# Designing a minibinder against an Asp23/Gls24 family protein

An exposed β-strand edge poses a mixed chemical problem: its backbone offers hydrogen bonds, while the side chains around it range from greasy to charged, and a binder has to accommodate them together. The target here was an Asp23/Gls24 family envelope stress response protein from *Corynebacterium lizhenjunii*, possibly a single domain of it. All structures and outcomes described here are computational predictions, not experimental measurements.

Target sequence: MRLSPETAHLVRDAVLSVPGVAELHGGSFGEVALLFPGQRVTGLRPVSARDDSHLEVHVTVAFDPTGGSQAPNLQELAADVQRAAAQACPELERVDVIIADLKETS

Starting binder, 69 residues: MISKEDFNELAKLLLKMKKKLKEIDKREGGPSSIKLYIRFENDFKTKKKKITIIIKDSKGFKAEFTLDL

Backbone model:
Amino acid sequence: MRLSPETAHLVRDAVLSVPGVAELHGGSFGEVALLFPGQRVTGLRPVSARDDSHLEVHVTVAFDPTGGSQAPNLQELAADVQRAAAQACPELERVDVIIADLKETS
Amino acid sequence: MISKEDFNELAKLLLKMKKKLKEIDKREGGPSSIKLYIRFENDFKTKKKKITIIIKDSKGFKAEFTLDL
Repeated sequence: MRLSPETAHLVRDAVLSVPGVAELHGGSFGEVALLFPGQRVTGLRPVSARDDSHLEVHVTVAFDPTGGSQAPNLQELAADVQRAAAQACPELERVDVIIADLKETS
Repeated sequence: MISKEDFNELAKLLLKMKKKLKEIDKREGGPSSIKLYIRFENDFKTKKKKITIIIKDSKGFKAEFTLDL
């Protein structure tokens, strides 16, 4: 199975809509991305070069450093990301969510 | 075995610590020495789920903490 550019953008947009996701994370050198002719979708990386059905989704999570409320429940956030990706692409067989960084919310 | 709730609180604390250490490294001009990330696996076919916290440094230290769900 291969993700189309259209489906990859749907997955990206779905993930970005999950509360607590600040952005997709492209790795330390921008190496985490799906590549298509003339475009790329940052933060998505198949586990296998030949099959996109097992997908890594790398994210930066928003957190409040002042502690006014509890930090987001990361397990619930990861489950929401996995659900959003699977709804955007029902052919996905496995979704791994990588929380790679935190970003302060003002 | 730690609970899912305790694991989640530990993971949040470790990510906050990673953020702080990166800030300190930038101010001191030293190399970043710690890589920390959390992997949440969900295999829809087998229904297996796993959480792994990975901590590494530039000198070969590696620790992994895994909770099978």

In the starting model, the binder's first strand paired with the target's strand from Val95 to Ile99. The binder's first helix lay alongside, near target Phe63, Pro72 and Leu102. Each candidate was made from, and compared with, the best design so far.

## 1. R39Y

R39Y made the modelled interaction far weaker and was dropped. Arg39, on the binder's first strand, had formed salt bridges with target Glu56 and Asp96 and rested against Ile98. The tyrosine variant could not be placed reliably, so its contacts are unknown. A rigid, neutral ring may be a poor match for this acidic patch.

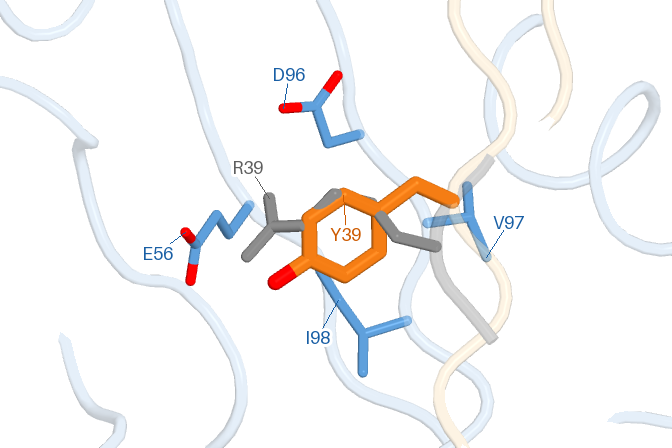
R39Y beside target Glu56, Asp96 and Ile98, with the old side chain gray, the new one orange and target residues blue. Throughout, dashed lines are the polar contacts of just the one model drawn; the text goes by what most predictions agree on, which may be fewer bonds.

## 2. K22F

With K22F, predicted affinity hardly moved, and the edit was not kept. The binder's helix lost its salt bridge from Lys22 to target Asp101, and phenylalanine found no lasting partner. That ion pair apparently contributed little.

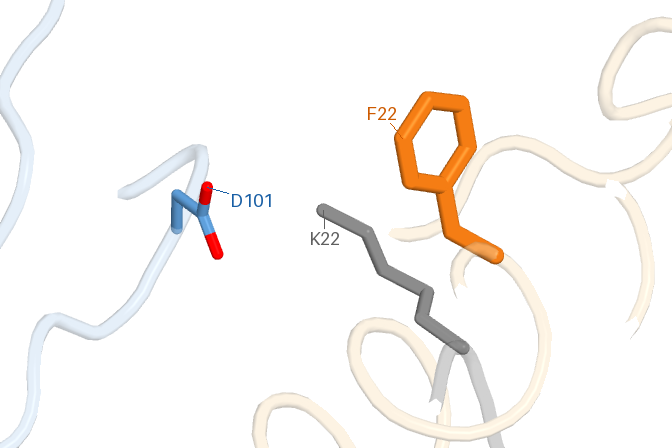
K22F near target Asp101.

## 3. F44V

F44V was strongly disfavored by the calculation and discarded. Phe44, in the loop after the binder's first strand, had nestled against target Ala86, Leu92, Glu93 and Val95, with a backbone hydrogen bond to Glu93. No dependable binding arrangement emerged for valine, which was probably too short to cover this largely nonpolar surface.

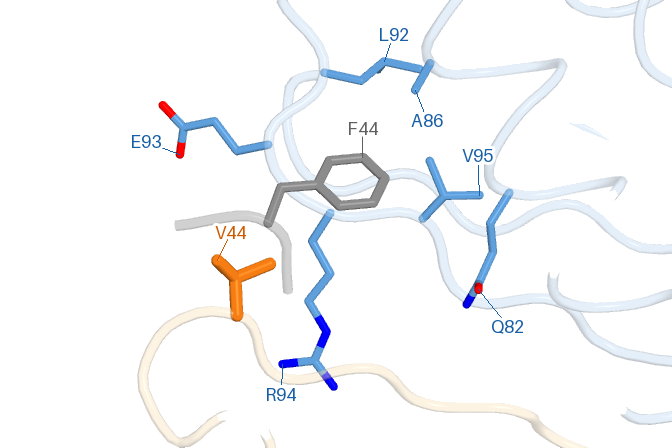
F44V among target Ala86, Leu92, Glu93 and Val95.

## 4. F40L + K45R

F40L + K45R was predicted to bind much worse, so neither edit stayed. Binder Phe40 had reached from the strand to target Leu74, Gln75, Ala78 and Ile99, while loop residue Lys45 formed a salt bridge with Glu93. The variant's position on the target was uncertain. Since arginine retains the charge, losing the aromatic ring seems the likelier cause, though the edits were not separated.

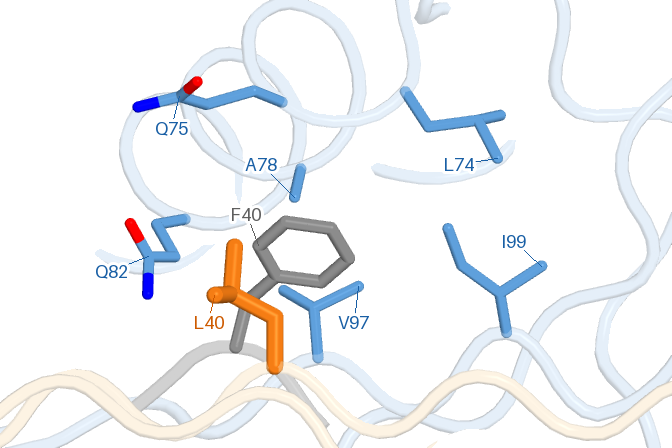
F40L facing target Leu74, Gln75, Ala78 and Ile99.

## 5. K19L

K19L raised predicted affinity and became the best design so far. On the binder's helix, Lys19 had only grazed target Glu104, whereas leucine settled against Phe63 and Leu102. Covering these hydrophobic side chains plausibly explains the gain. Along the binder's strand, Ile38 also picked up packing with target Ile99, and Arg39 with Glu56 and Asp96.

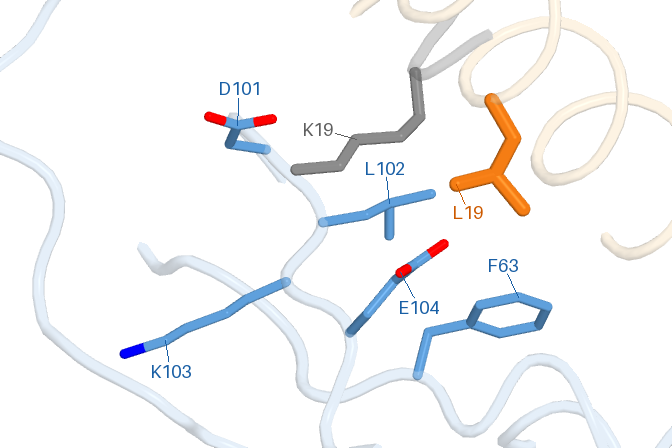
K19L near target Phe63, Leu102 and Glu104.

## 6. Y37H + R39K

The predicted effect of Y37H + R39K was about neutral, and the pair was set aside. Binder His37 lay against target Ile98 and Ala100, as tyrosine had. Lys39 still touched Asp96 and Ile98 but formed neither of arginine's salt bridges. Those bridges therefore looked dispensable, suggesting that tyrosine's problem at position 39 was its shape or its lack of positive charge.

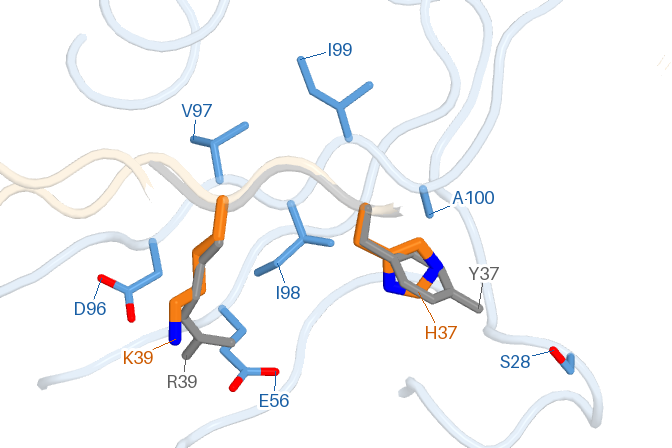
Y37H + R39K beside target Glu56, Asp96, Ile98 and Ala100.

## 7. E41A + N42Q

E41A + N42Q left the modelled interaction essentially unchanged and was not adopted. On the binder's strand, alanine removed Glu41's salt bridge with target Arg94, but also its proximity to the like-charged Asp96, so the effects may have cancelled. Binder Gln42 lost asparagine's hydrogen bond to target Gln82 while retaining the packing there and the backbone pairing with Val95.

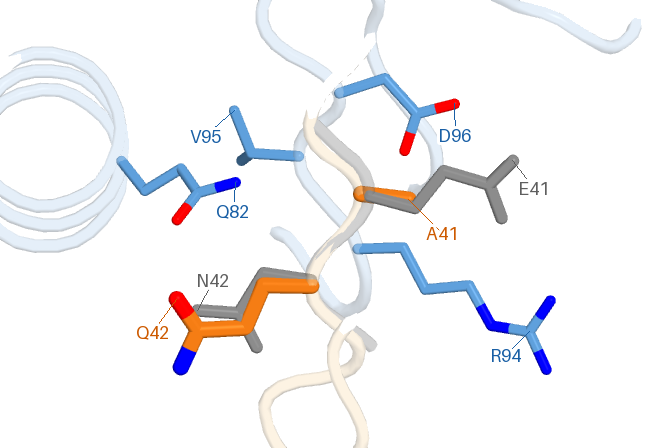
E41A + N42Q next to target Gln82, Arg94, Val95 and Asp96.

## 8. I38W + E41L

The calculation favored I38W + E41L, and both edits were carried forward. Binder Trp38 preserved isoleucine's backbone bond and packing with target Ile99 and extended to Leu74. Leu41 lay against target Arg94 and Asp96, giving up both glutamate's attraction and its repulsion. Elsewhere, binder Lys35 gained a hydrogen bond to target Ser28. Extra nonpolar contact may have helped, but neither edit could be credited alone.

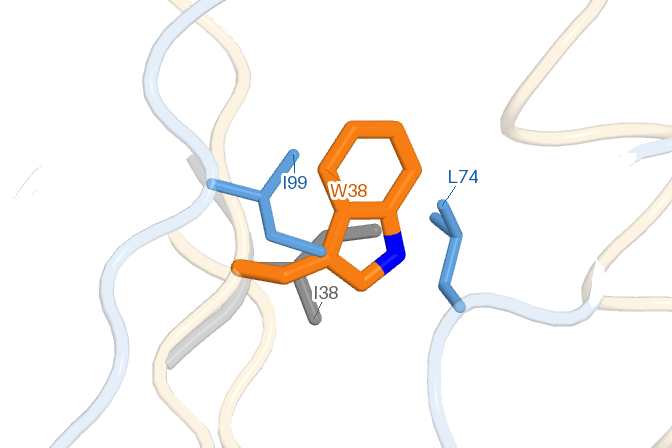
I38W beside target Leu74 and Ile99.

## 9. K12F + W38V

K12F + W38V strengthened the modelled interaction and became the best design so far. Lys12, on the binder's helix, had by then no consistent target contact; phenylalanine packed against target Phe63, Ala71, Pro72 and Leu102. Binder Val38 gave up tryptophan's packing but kept the backbone bond to Ile99, and binder Asn8 gained hydrogen bonds to the backbone of target Pro72 and Leu74. The new aromatic contact is an appealing explanation, although the smaller residue at 38 might also have let the helix settle.

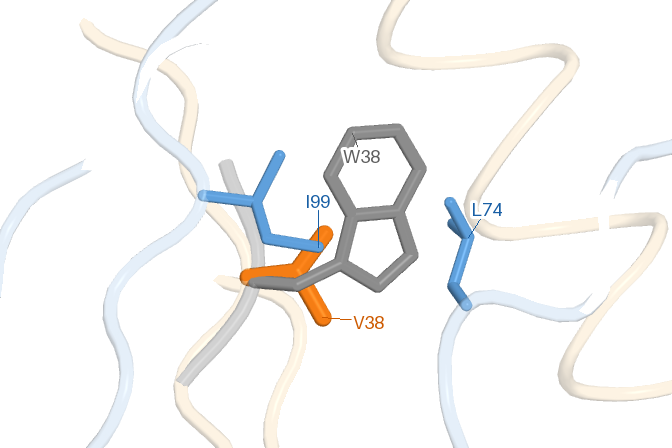
W38V beside target Leu74 and Ile99.

## 10. L36V + L41E

Predicted affinity stayed about level with L36V + L41E, and the edits were left behind. Binder position 36 only brushed the target near Ala100 with either side chain. Glu41 recovered its salt bridge with target Arg94, along with the unfavorable closeness to Asp96. Leucine at 41 thus seemed to offer little advantage in this setting.

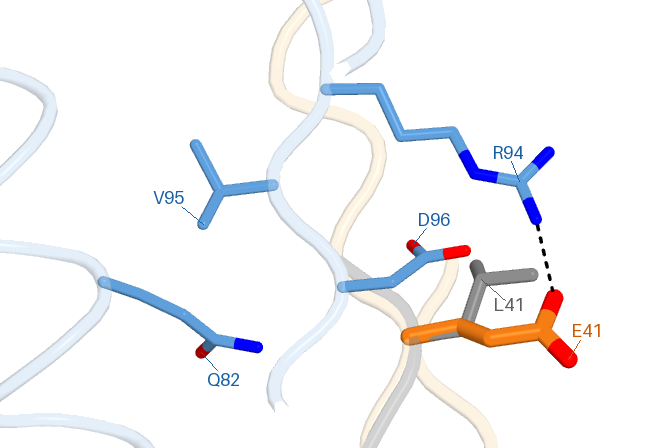
L41E next to target Arg94 and Asp96.

## 11. K47G + F65L

K47G + F65L was predicted to bind about equally well and was not retained. These positions, on the binder's second and third strands, made no persistent contact with the target before or after, which fits the result.

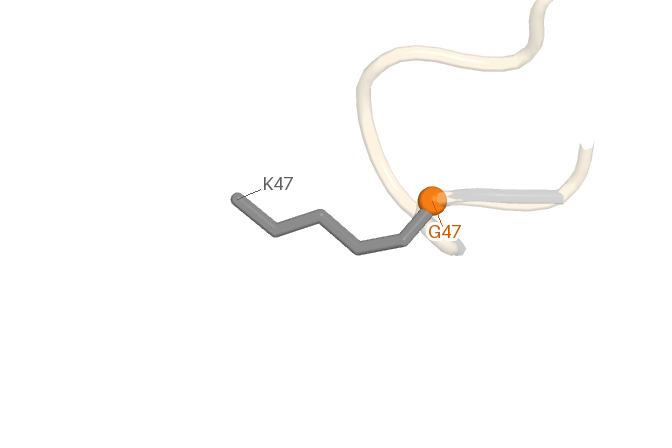
K47G, with no target residue close enough to be drawn.

## 12. L41A + F44E

L41A + F44E lowered predicted affinity and was dropped. Binder Ala41 still touched target Asp96 but no longer Arg94. Binder Glu44 formed a salt bridge with Arg94, abandoning phenylalanine's packing on Ala86, Glu93 and Val95 and its backbone bond to Glu93. Alanine at 41 had been tolerated in candidate 7, so the likelier explanation is that an ion pair could not replace the ring at 44.

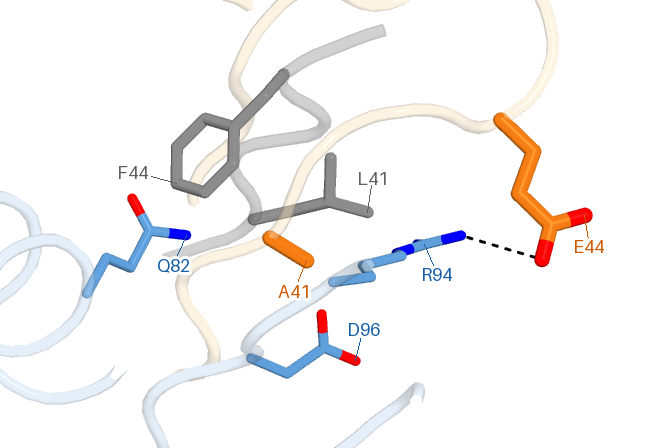
L41A + F44E near target Gln82, Arg94 and Asp96, with the old binder laid onto the new pose.

## 13. F12D + V38F

For F12D + V38F, the predicted effect was strongly negative, and both edits were discarded. Binder Asp12 merely skimmed target Ser69, Gln70 and Ala71, leaving phenylalanine's hydrophobic contacts behind, and binder Asn8 lost its hydrogen bonds to the backbone of Pro72 and Leu74. Binder Phe38 packed on target Leu74 and Ile99, much as tryptophan had in a favored design. That points toward the carboxylate at 12 as the main problem, without isolating it.

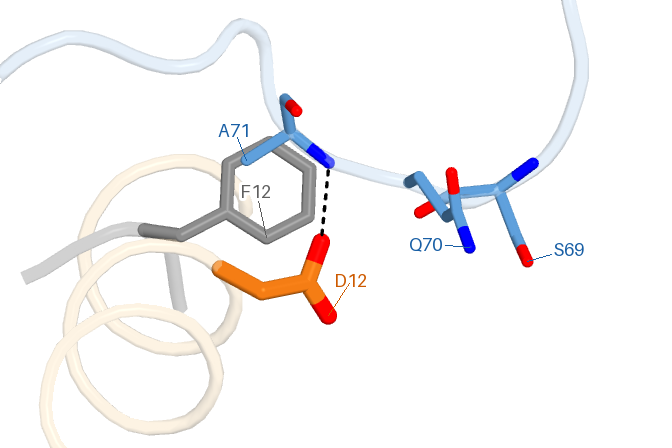
F12D near target Ser69, Gln70 and Ala71, with the old binder laid onto the new pose.

## 14. E9D + L36V

The calculation was indifferent to E9D + L36V, so the best design so far stood. Both shortened binder side chains remained at the fringe, helix residue 9 near target Ala71 and strand residue 36 near Ile99 and Ala100. There was little contact to lose.

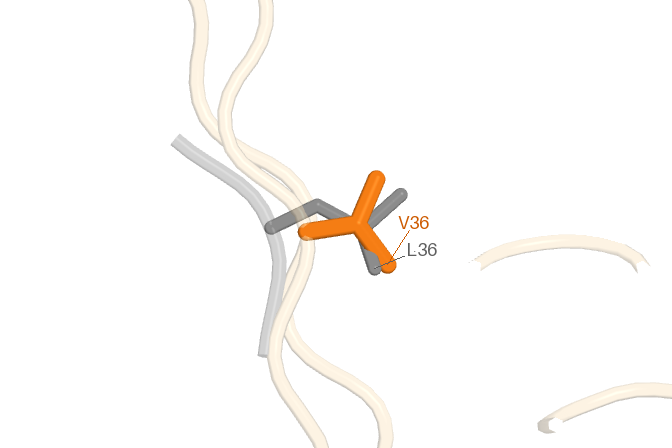
L36V, with no target residue close enough to be drawn.

## 15. L15Y

L15Y sharply weakened the modelled interaction and was not kept. Leu15, on the binder's helix, had fitted against target Ile99 and Leu102. The tyrosine variant yielded no trustworthy complex, but a larger ring with a hydroxyl could plausibly crowd this nonpolar spot.

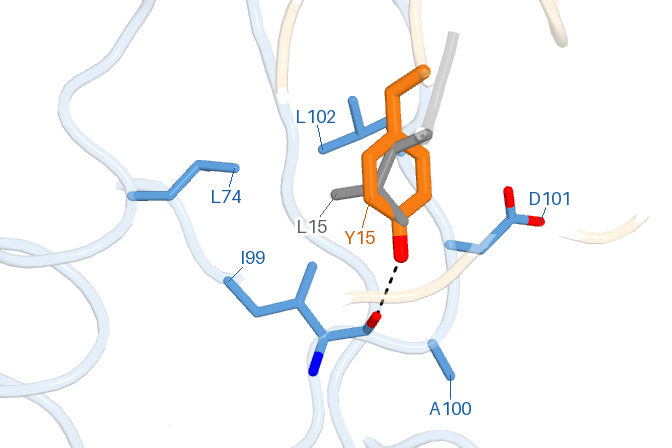
L15Y beside target Ile99 and Leu102.

## 16. N8I + D43Q

N8I + D43Q made little difference to predicted affinity and was not carried forward. Binder Asn8 had hydrogen-bonded to the backbone of target Pro72, Leu74 and Gln75; isoleucine only packed against Gln75. Binder Gln43 kept aspartate's contact with target Arg94 and added a hydrogen bond to the Glu93 backbone, while binder Phe12 gained contact with Leu74. Gains and losses may have balanced.

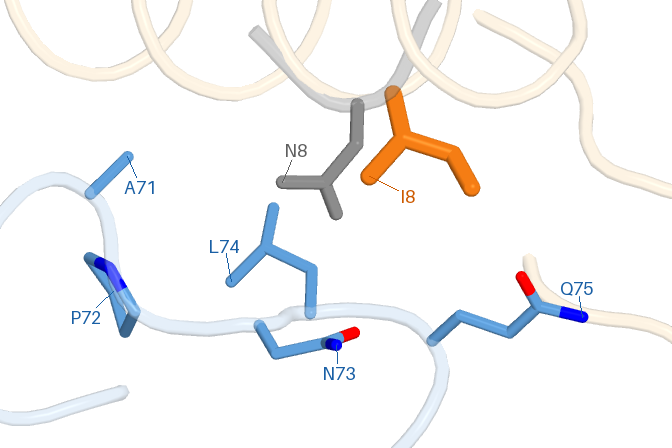
N8I alongside target Pro72, Asn73, Leu74 and Gln75.

## What this target wants from a binder

The best design overall was candidate 9, which differed from the start by K12F + K19L + I38V + E41L. It was predicted to bind far better than the starting binder, with a confidently modelled interface.

Final sequence: MISKEDFNELAFLLLKMKLKLKEIDKREGGPSSIKLYVRFLNDFKTKKKKITIIIKDSKGFKAEFTLDL

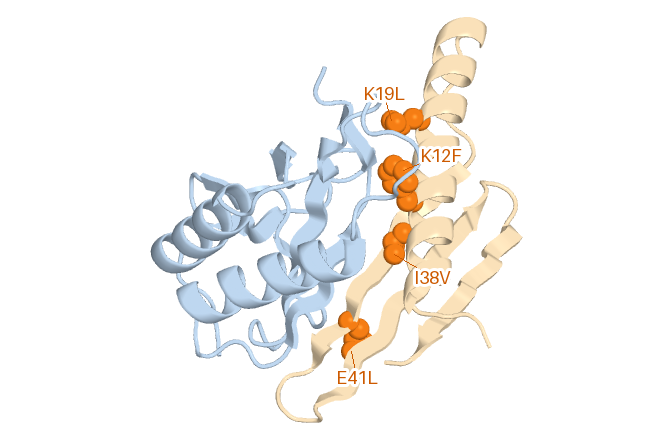
The final complex, with the target pale blue, the binder pale orange and side chains that differ from the start as orange spheres.

The predictions favor a paired strand supported by hydrophobic side chains. Binder residues 38, 40, 42 and 44 made backbone hydrogen bonds to target Ile99, Val97, Val95 and Glu93. Phenylalanine was preferred at binder position 40, against target Leu74 and Ala78, and at 44, against Ala86 and Val95, although the evidence for 40 came from a paired edit. On the binder's helix, the calculations favor Phe12, Leu15 and Leu19 covering the target surface around Phe63, Ile99 and Leu102.

Binder position 39, facing target Glu56 and Asp96, suited a flexible, positive side chain. Position 41 accepted glutamate, alanine or leucine, and several polar side-chain contacts could be traded with little predicted cost. The models argue against tyrosine at 15 or 39 and a small side chain at 44 and, less directly, against shrinking Phe40 or putting an acid at 12 or 44.